Student: The target is a KTSC domain-containing protein from Rhizobiaceae, with this sequence: MHRIAVSSRLIAEIAYDPDRQHLDVTFQDGVVRELAQVPTKTVSGLLTATSPGSYYMTYIRKVFPRRDGTAASQSARTA

The starting nanobody, numbered sequentially along its chain, is: QVQLVESGGGLVQAGGSLRLSCAASGSIGSIGVMGWYRQAPGKQRELVATIDFDGSTKYADSVKGRFTISRDNAKNTVYLQMNSLKPEDTAVYYCRHILEYSSYLADYWGQGTQVTVSS

Predicted starting complex, target first:
Amino acid sequence: MHRIAVSSRLIAEIAYDPDRQHLDVTFQDGVVRELAQVPTKTVSGLLTATSPGSYYMTYIRKVFPRRDGTAASQSARTA
Amino acid sequence: QVQLVESGGGLVQAGGSLRLSCAASGSIGSIGVMGWYRQAPGKQRELVATIDFDGSTKYADSVKGRFTISRDNAKNTVYLQMNSLKPEDTAVYYCRHILEYSSYLADYWGQGTQVTVSS
Repeated sequence: MHRIAVSSRLIAEIAYDPDRQHLDVTFQDGVVRELAQVPTKTVSGLLTATSPGSYYMTYIRKVFPRRDGTAASQSARTA
Repeated sequence: QVQLVESGGGLVQAGGSLRLSCAASGSIGSIGVMGWYRQAPGKQRELVATIDFDGSTKYADSVKGRFTISRDNAKNTVYLQMNSLKPEDTAVYYCRHILEYSSYLADYWGQGTQVTVSS
């Protein structure tokens, strides 16, 4: 899986599957958030943002569902 | 697997123009984002301009109205027309291609080309 490094105090790298619209975000502390239904346009926005961390917090974090293993049913727990 | 080749840098007097080119070769995939970034000595690399597959463009505020990004999809090439150059534009300019494959994105950077604007 290709990973793309991100210049950010929050995000270390991402991996994205355009066919499945799956975005994995690896944070600087090593936590990984696995998201679904993320359009390619959103990922290109993240990768070209002046502040990728701010972009993530504004346009990604609470917008797209988390994949399996931490369903949201997943409740209130967040990393 | 993918090689990016930059050209068009050099020395130019303030007020002058340069045109940068960056061609991609190899296993290209689908076109995603093409762009130009720059890094001056002692500074972080910064976005100059990007063009998305749908033609949407983004520019740093410092270059709006002076620089124009364009592309030729048949040649997998991105261009940066730089007009009204200022000494503050002096930097190494890097092209970037974010290419889309069926199951992943891949991020490629050129080797950089020096642009020096003398006053």

Tutor: Every structure and effect here is a computed prediction, with no binding measurements behind it.

Student: Is predicted binding lower or higher after swapping binder Ile31 to Phe?

Tutor: Much lower. Ile31, in CDR1, has no steady contact with the target, yet with Phe the nanobody cannot be placed reliably. The contacts don't explain this loss.

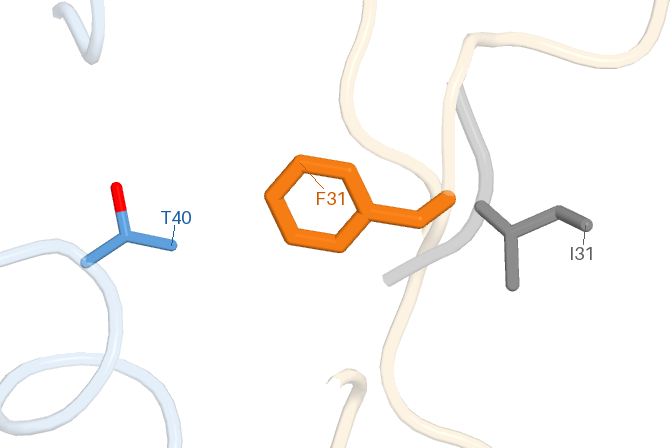
Binder Ile31 to Phe beside target Thr40, with the old side chain gray, the new one orange and the target's residues blue. Dashes in these pictures mark polar contacts in a single prediction; the discussion ignores those that don't recur across predictions.

Student: Before I order Leu105 to Ile, is it expected to hurt binding?

Tutor: Yes, predicted binding suffers badly. In CDR3, Leu105 rests against target Tyr16 and Pro18 and shares a backbone hydrogen bond with Tyr16. With Ile, no dependable complex emerges. Both are hydrophobic, so shape may matter: Ile branches closer to the backbone.

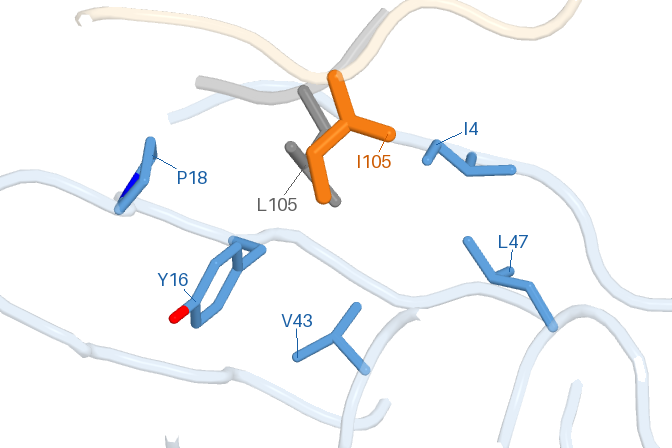
Binder Leu105 to Ile among target Ile4, Tyr16, Pro18, Val43 and Leu47.

Student: How would you tag the Glu100 to Gly candidate: better, worse or tie?

Tutor: Worse, by a wide predicted margin. Glu100 in CDR3 lies against target Pro18, while the Gly candidate has no clear placement. Removing the side chain probably costs that contact and may loosen the loop.

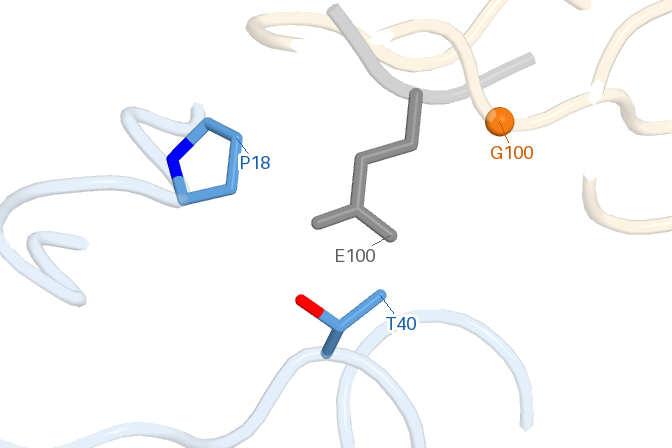
Binder Glu100 to Gly near target Pro18 and Thr40.

Student: Do Ser56 to Asn, Ser103 to Thr and Asp107 to Asn together make the binder less effective?

Tutor: Yes, far less effective in the prediction. Ser56 in CDR2 hydrogen-bonds to target Lys41. In CDR3, Ser103 grazes target Tyr16 through Asp19, and Asp107 meets target Ile4. The swaps look mild, but the complex becomes uncertain, and none can be blamed individually.

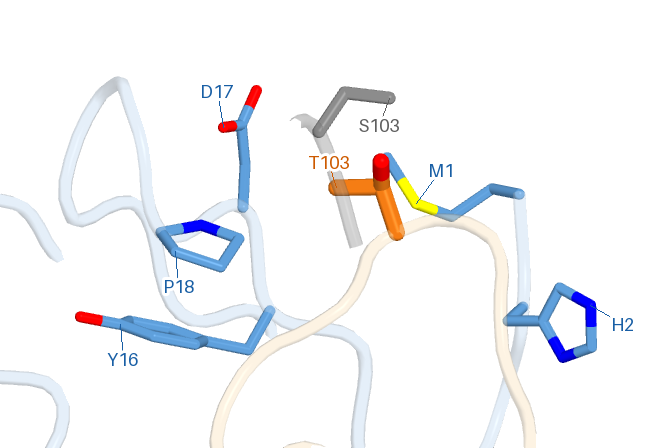
Binder Ser103 to Thr, overlaid on the parent's pose near target Tyr16, Asp17 and Pro18.

Student: Is modelled binding lower or higher after Tyr104 to Arg?

Tutor: Far lower. Tyr104 in CDR3 leans on target His2, and with Arg the nanobody finds no convincing position. A flexible, positively charged chain may be a poor substitute for an aromatic ring against histidine.

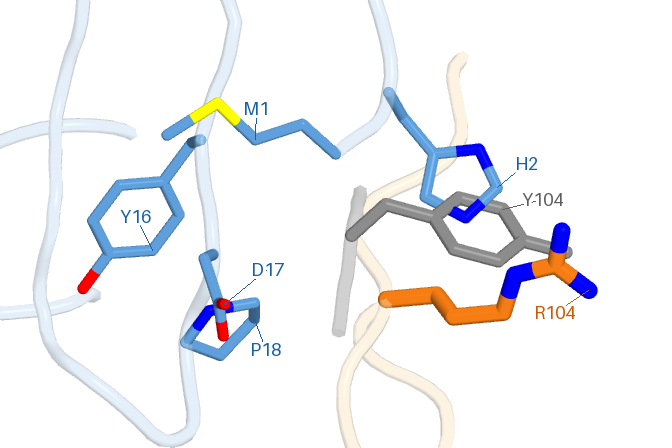
Binder Tyr104 to Arg near target Met1, His2 and Tyr16.

Student: Before Ser56 to Asp, Lys58 to Ile and Tyr104 to Asn go on the order sheet, does the combination hurt?

Tutor: Yes, predicted binding drops sharply, leaving no trustworthy arrangement. Lys58 in CDR2 hydrogen-bonds to target Thr48, including its backbone, which an Ile side chain cannot do. Ser56's bond to target Lys41 and Tyr104's contact with target His2 are also at stake, so the cause is unresolved.

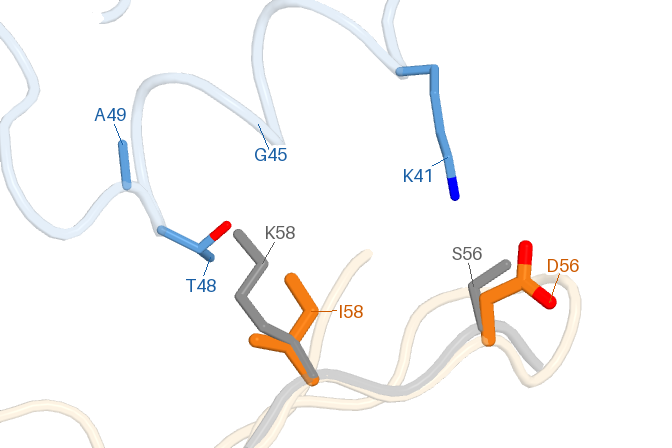
Binder Lys58 to Ile and Ser56 to Asp, overlaid on the parent's pose near target Lys41 and Thr48.

Student: Better, worse or tie for Ser102 to Gly, Tyr104 to Thr and Leu105 to Val?

Tutor: Much worse, as computed. The backbones of Ser102 and Leu105 bond to those of target Asp19 and Tyr16, respectively, while Tyr104 meets target His2. This candidate has no reliable fit. Smaller side chains and a more flexible loop could both contribute.

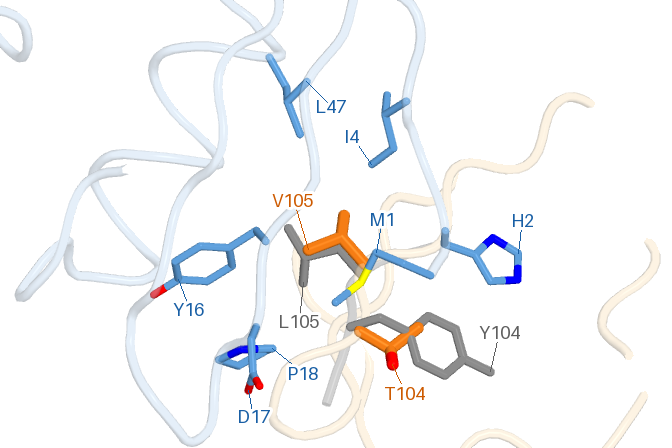
Binder Leu105 to Val and Tyr104 to Thr, overlaid on the parent's pose near target His2, Tyr16 and Pro18.

Student: Do Gly32 to Ile, Val33 to Ile and Ser56 to Asp render the binder less effective?

Tutor: No, it is predicted to be more effective, and this candidate replaces the starting design as the parent sequence. In CDR1, Val33 only skims target Ser44 and Thr48, whereas the longer Ile33 settles against both and against target Leu47. Ile32 brushes target Thr40 and Ser44, where Gly has no steady contact. Asp56 turns a hydrogen bond with target Lys41 into a salt bridge.

Hydrogen bonds from binder Asp52 to target Ser44 and from binder Arg96 to the target's Leu47 backbone disappear. Fuller packing on the helix and charge pairing plausibly outweigh that, though no swap can take the credit alone.

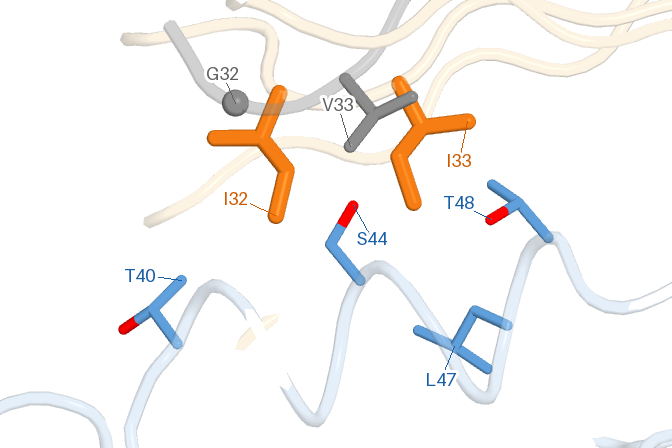
Binder Val33 to Ile and Gly32 to Ile beside target Thr40, Ser44, Leu47 and Thr48.

Student: From that parent sequence, is binding lower or higher after Ile32 to Val, Glu100 to Val and Tyr104 to Arg?

Tutor: Much lower in the prediction, with the binder's placement in doubt. The swaps affect Ile32's light touch on the target helix, Glu100's contact with target Pro18 and Tyr104's with target His2. Arg104 is a suspect, since it does badly alone, but the others may add to it.

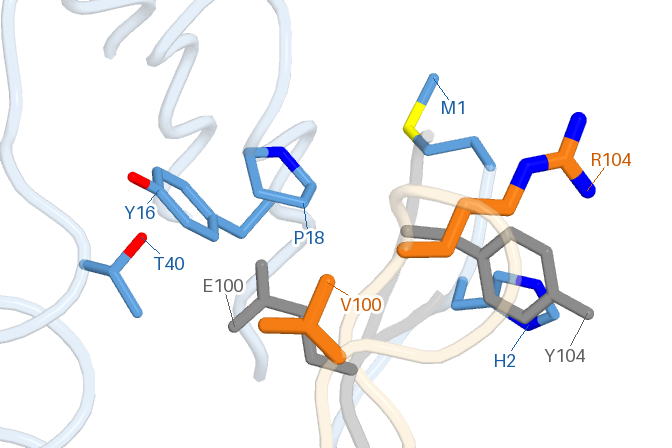
Binder Tyr104 to Arg and Glu100 to Val near target His2, Tyr16 and Pro18.

Student: If I order Asp56 to Ser, Tyr101 to Trp and Leu105 to Ile together, should I expect binding to suffer?

Tutor: Yes, expect a large loss. Ser cannot keep Asp56's salt bridge to target Lys41, Trp enlarges a CDR3 residue that only grazes target Pro18, and Ile105 repeats an unfavorable swap against target Tyr16. No credible complex is available to separate these effects.

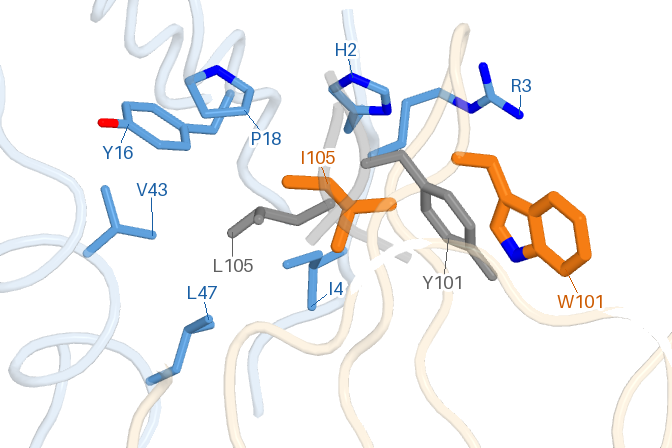
Binder Leu105 to Ile and Tyr101 to Trp near target Ile4, Tyr16 and Pro18.

Student: Which tag fits Ser103 to Met: better, worse or tie?

Tutor: Worse, and the predicted drop is large. Ser103 lightly touches target Tyr16 through Asp19. Met103 gains a backbone hydrogen bond to Asp19, but the binder shifts, losing Ser102's backbone bond to that same residue and Ile33's contact with target Leu47. Accommodating the longer side chain seems to disturb the wider interface.

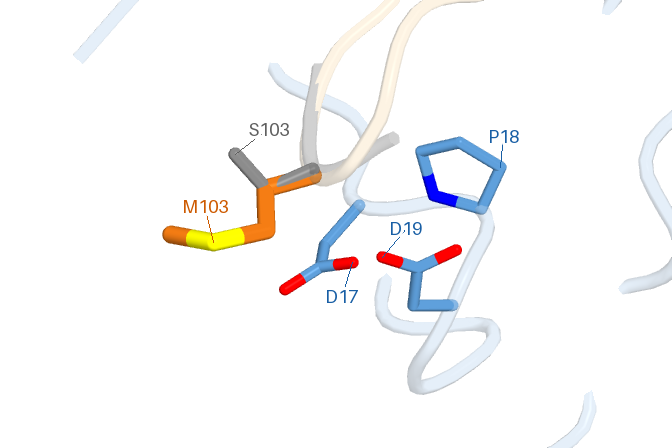
Binder Ser103 to Met beside target Asp17, Pro18 and Asp19.

Student: Does Tyr104 to Asp make the nanobody less effective at binding?

Tutor: Yes, far less, by prediction. The ring that meets target His2 is gone, and no clear binding position remains. Since Arg and Asp both do poorly here, the likelier need is for tyrosine's shape and surface, which neither charged residue supplies.

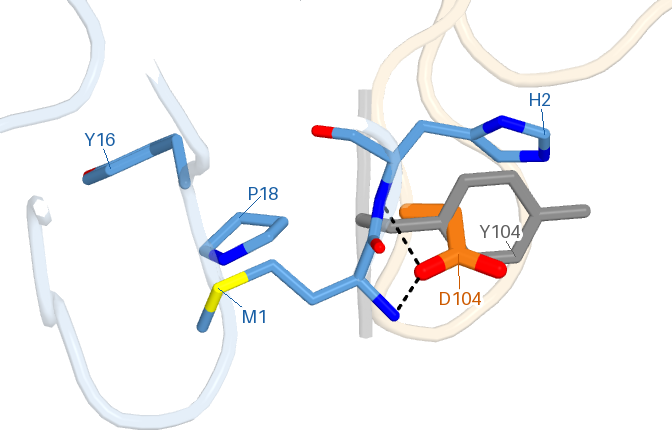
Binder Tyr104 to Asp near target Met1, His2, Tyr16 and Pro18.

Student: Is predicted binding lower or higher after Thr57 to Ile?

Tutor: Higher, so this becomes the parent sequence. Neither Thr nor Ile at this CDR2 position steadily contacts the target. Elsewhere, binder Ile32 and Phe53 gain packing against target Thr40, while Ser102 loses its backbone bond to target Asp19. The effect appears indirect, perhaps through how CDR2 sits.

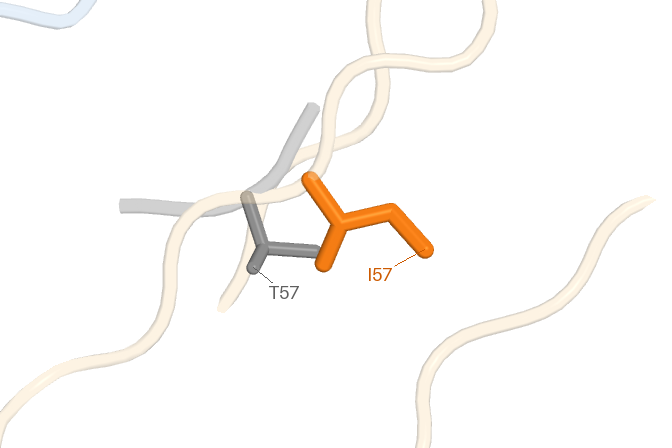
Binder Thr57 to Ile, with no target residue close enough to draw.

Student: Before I order Phe53 to Leu, Asp54 to Ile and Ser103 to Gly, does that set hurt binding?

Tutor: Yes, modelled binding falls steeply, and the complex is no longer well defined. In CDR2, Phe53 lies against target Thr40 and Lys41, and Asp54 forms a salt bridge with that lysine. Losing the ring and the charge could weaken this patch, while Gly103 may slacken the loop beside target Tyr16 through Asp19. Their separate effects are unknown.

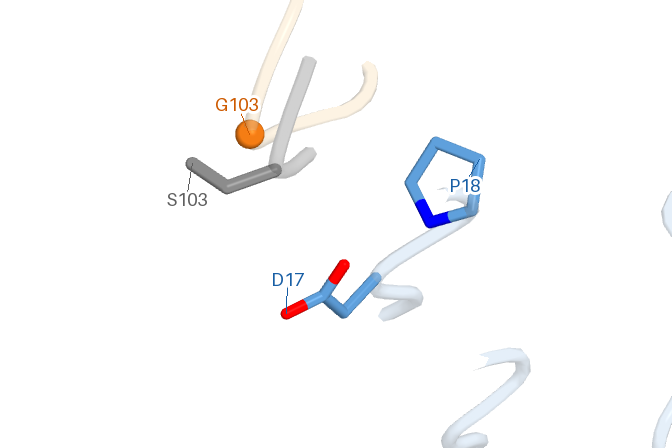
Binder Ser103 to Gly, overlaid on the parent's pose near target Asp17 and Pro18.

Student: Would you tag Leu105 to Phe as better, worse or tie?

Tutor: Far worse, as predicted. Leu105 holds target Tyr16 through packing and a backbone hydrogen bond, whereas the Phe candidate cannot be positioned with confidence. With Ile also unfavorable, hydrophobicity alone seems insufficient, and the site probably suits leucine's particular size and branching.

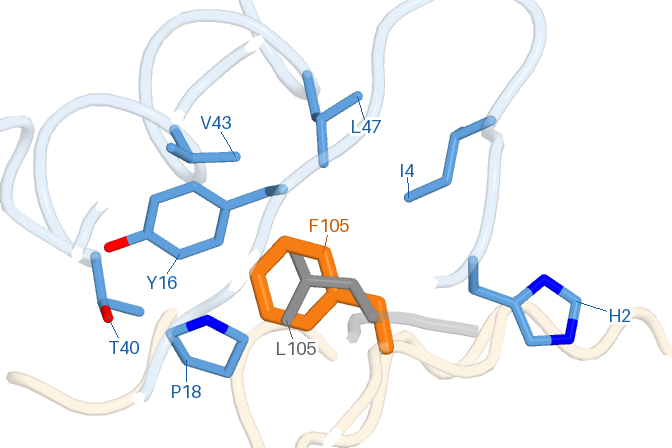
Binder Leu105 to Phe among target Ile4, Tyr16, Pro18, Val43 and Leu47.

Student: Do Ile98 to Leu, Ser102 to Phe and Leu105 to Phe leave the binder less effective?

Tutor: Yes, it is computed to be much less effective, with no dependable fit. In the parent's CDR3, Ile98 rests on target Leu47, Ser102 skims target Asp17 through Asp19, and Leu105 engages target Tyr16. Phe105 is damaging alone, so this says little about its companions.

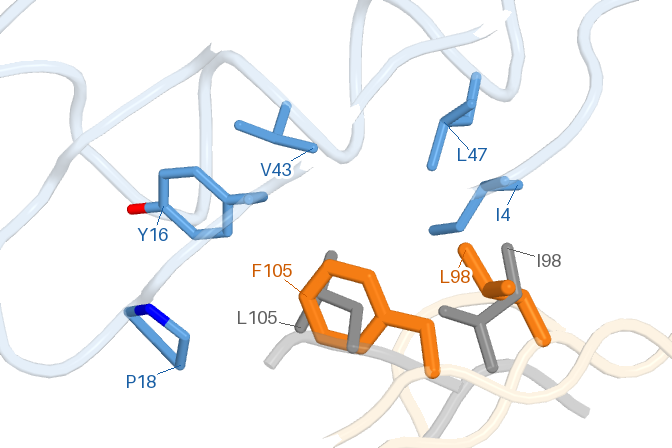
Binder Leu105 to Phe and Ile98 to Leu near target Tyr16, Val43 and Leu47.

Student: Which design comes out best overall?

Tutor: The one carrying Gly32 to Ile, Val33 to Ile, Ser56 to Asp and Thr57 to Ile. Its predicted binding is far better than the starting design's, and confidence in its modelled interface is moderate. Its sequence is: QVQLVESGGGLVQAGGSLRLSCAASGSIGSIIIMGWYRQAPGKQRELVATIDFDGDIKYADSVKGRFTISRDNAKNTVYLQMNSLKPEDTAVYYCRHILEYSSYLADYWGQGTQVTVSS

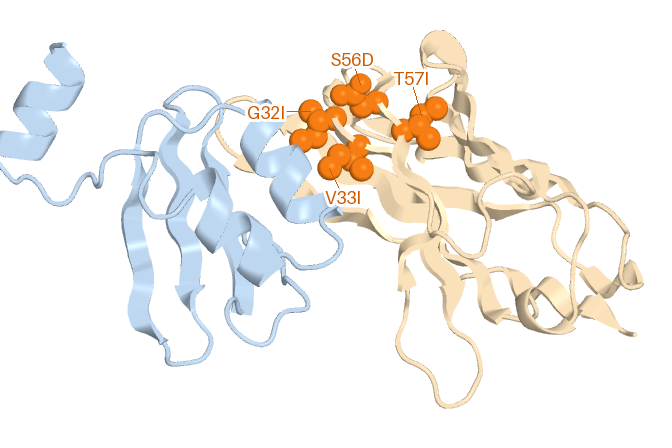
The whole final complex, with the target pale blue, the binder pale orange and the side chains that differ from the start as orange spheres.

Student: So what does this target want from a binder?

Tutor: Along the target helix, the predictions favor acidic side chains around Lys41, supplied by binder Asp52, Asp54 and Asp56. Beside them they favor substantial hydrophobic residues: Ile32 and Phe53 against target Thr40, Ile33 against target Ser44 and Thr48, and Ile98 against target Leu47. Target Thr48 also takes hydrogen bonds from binder Lys58 and contacts the binder's Thr50 and framework Leu47. Ile is preferred to Thr at binder position 57, despite having no steady contact.

On the target's N-terminal stretch, they favor the original CDR3: Glu100 against target Pro18, aromatic Tyr104 against target His2, Leu105 against target Tyr16 with its backbone bond, and Asp107 against target Ile4.

They argue against Ile or Phe at binder position 105, Arg or Asp at 104, Gly at 100, Met at 103 and Phe at 31. Those warnings are the firmest, because each rests on a single swap, while swaps seen only in combination remain open questions.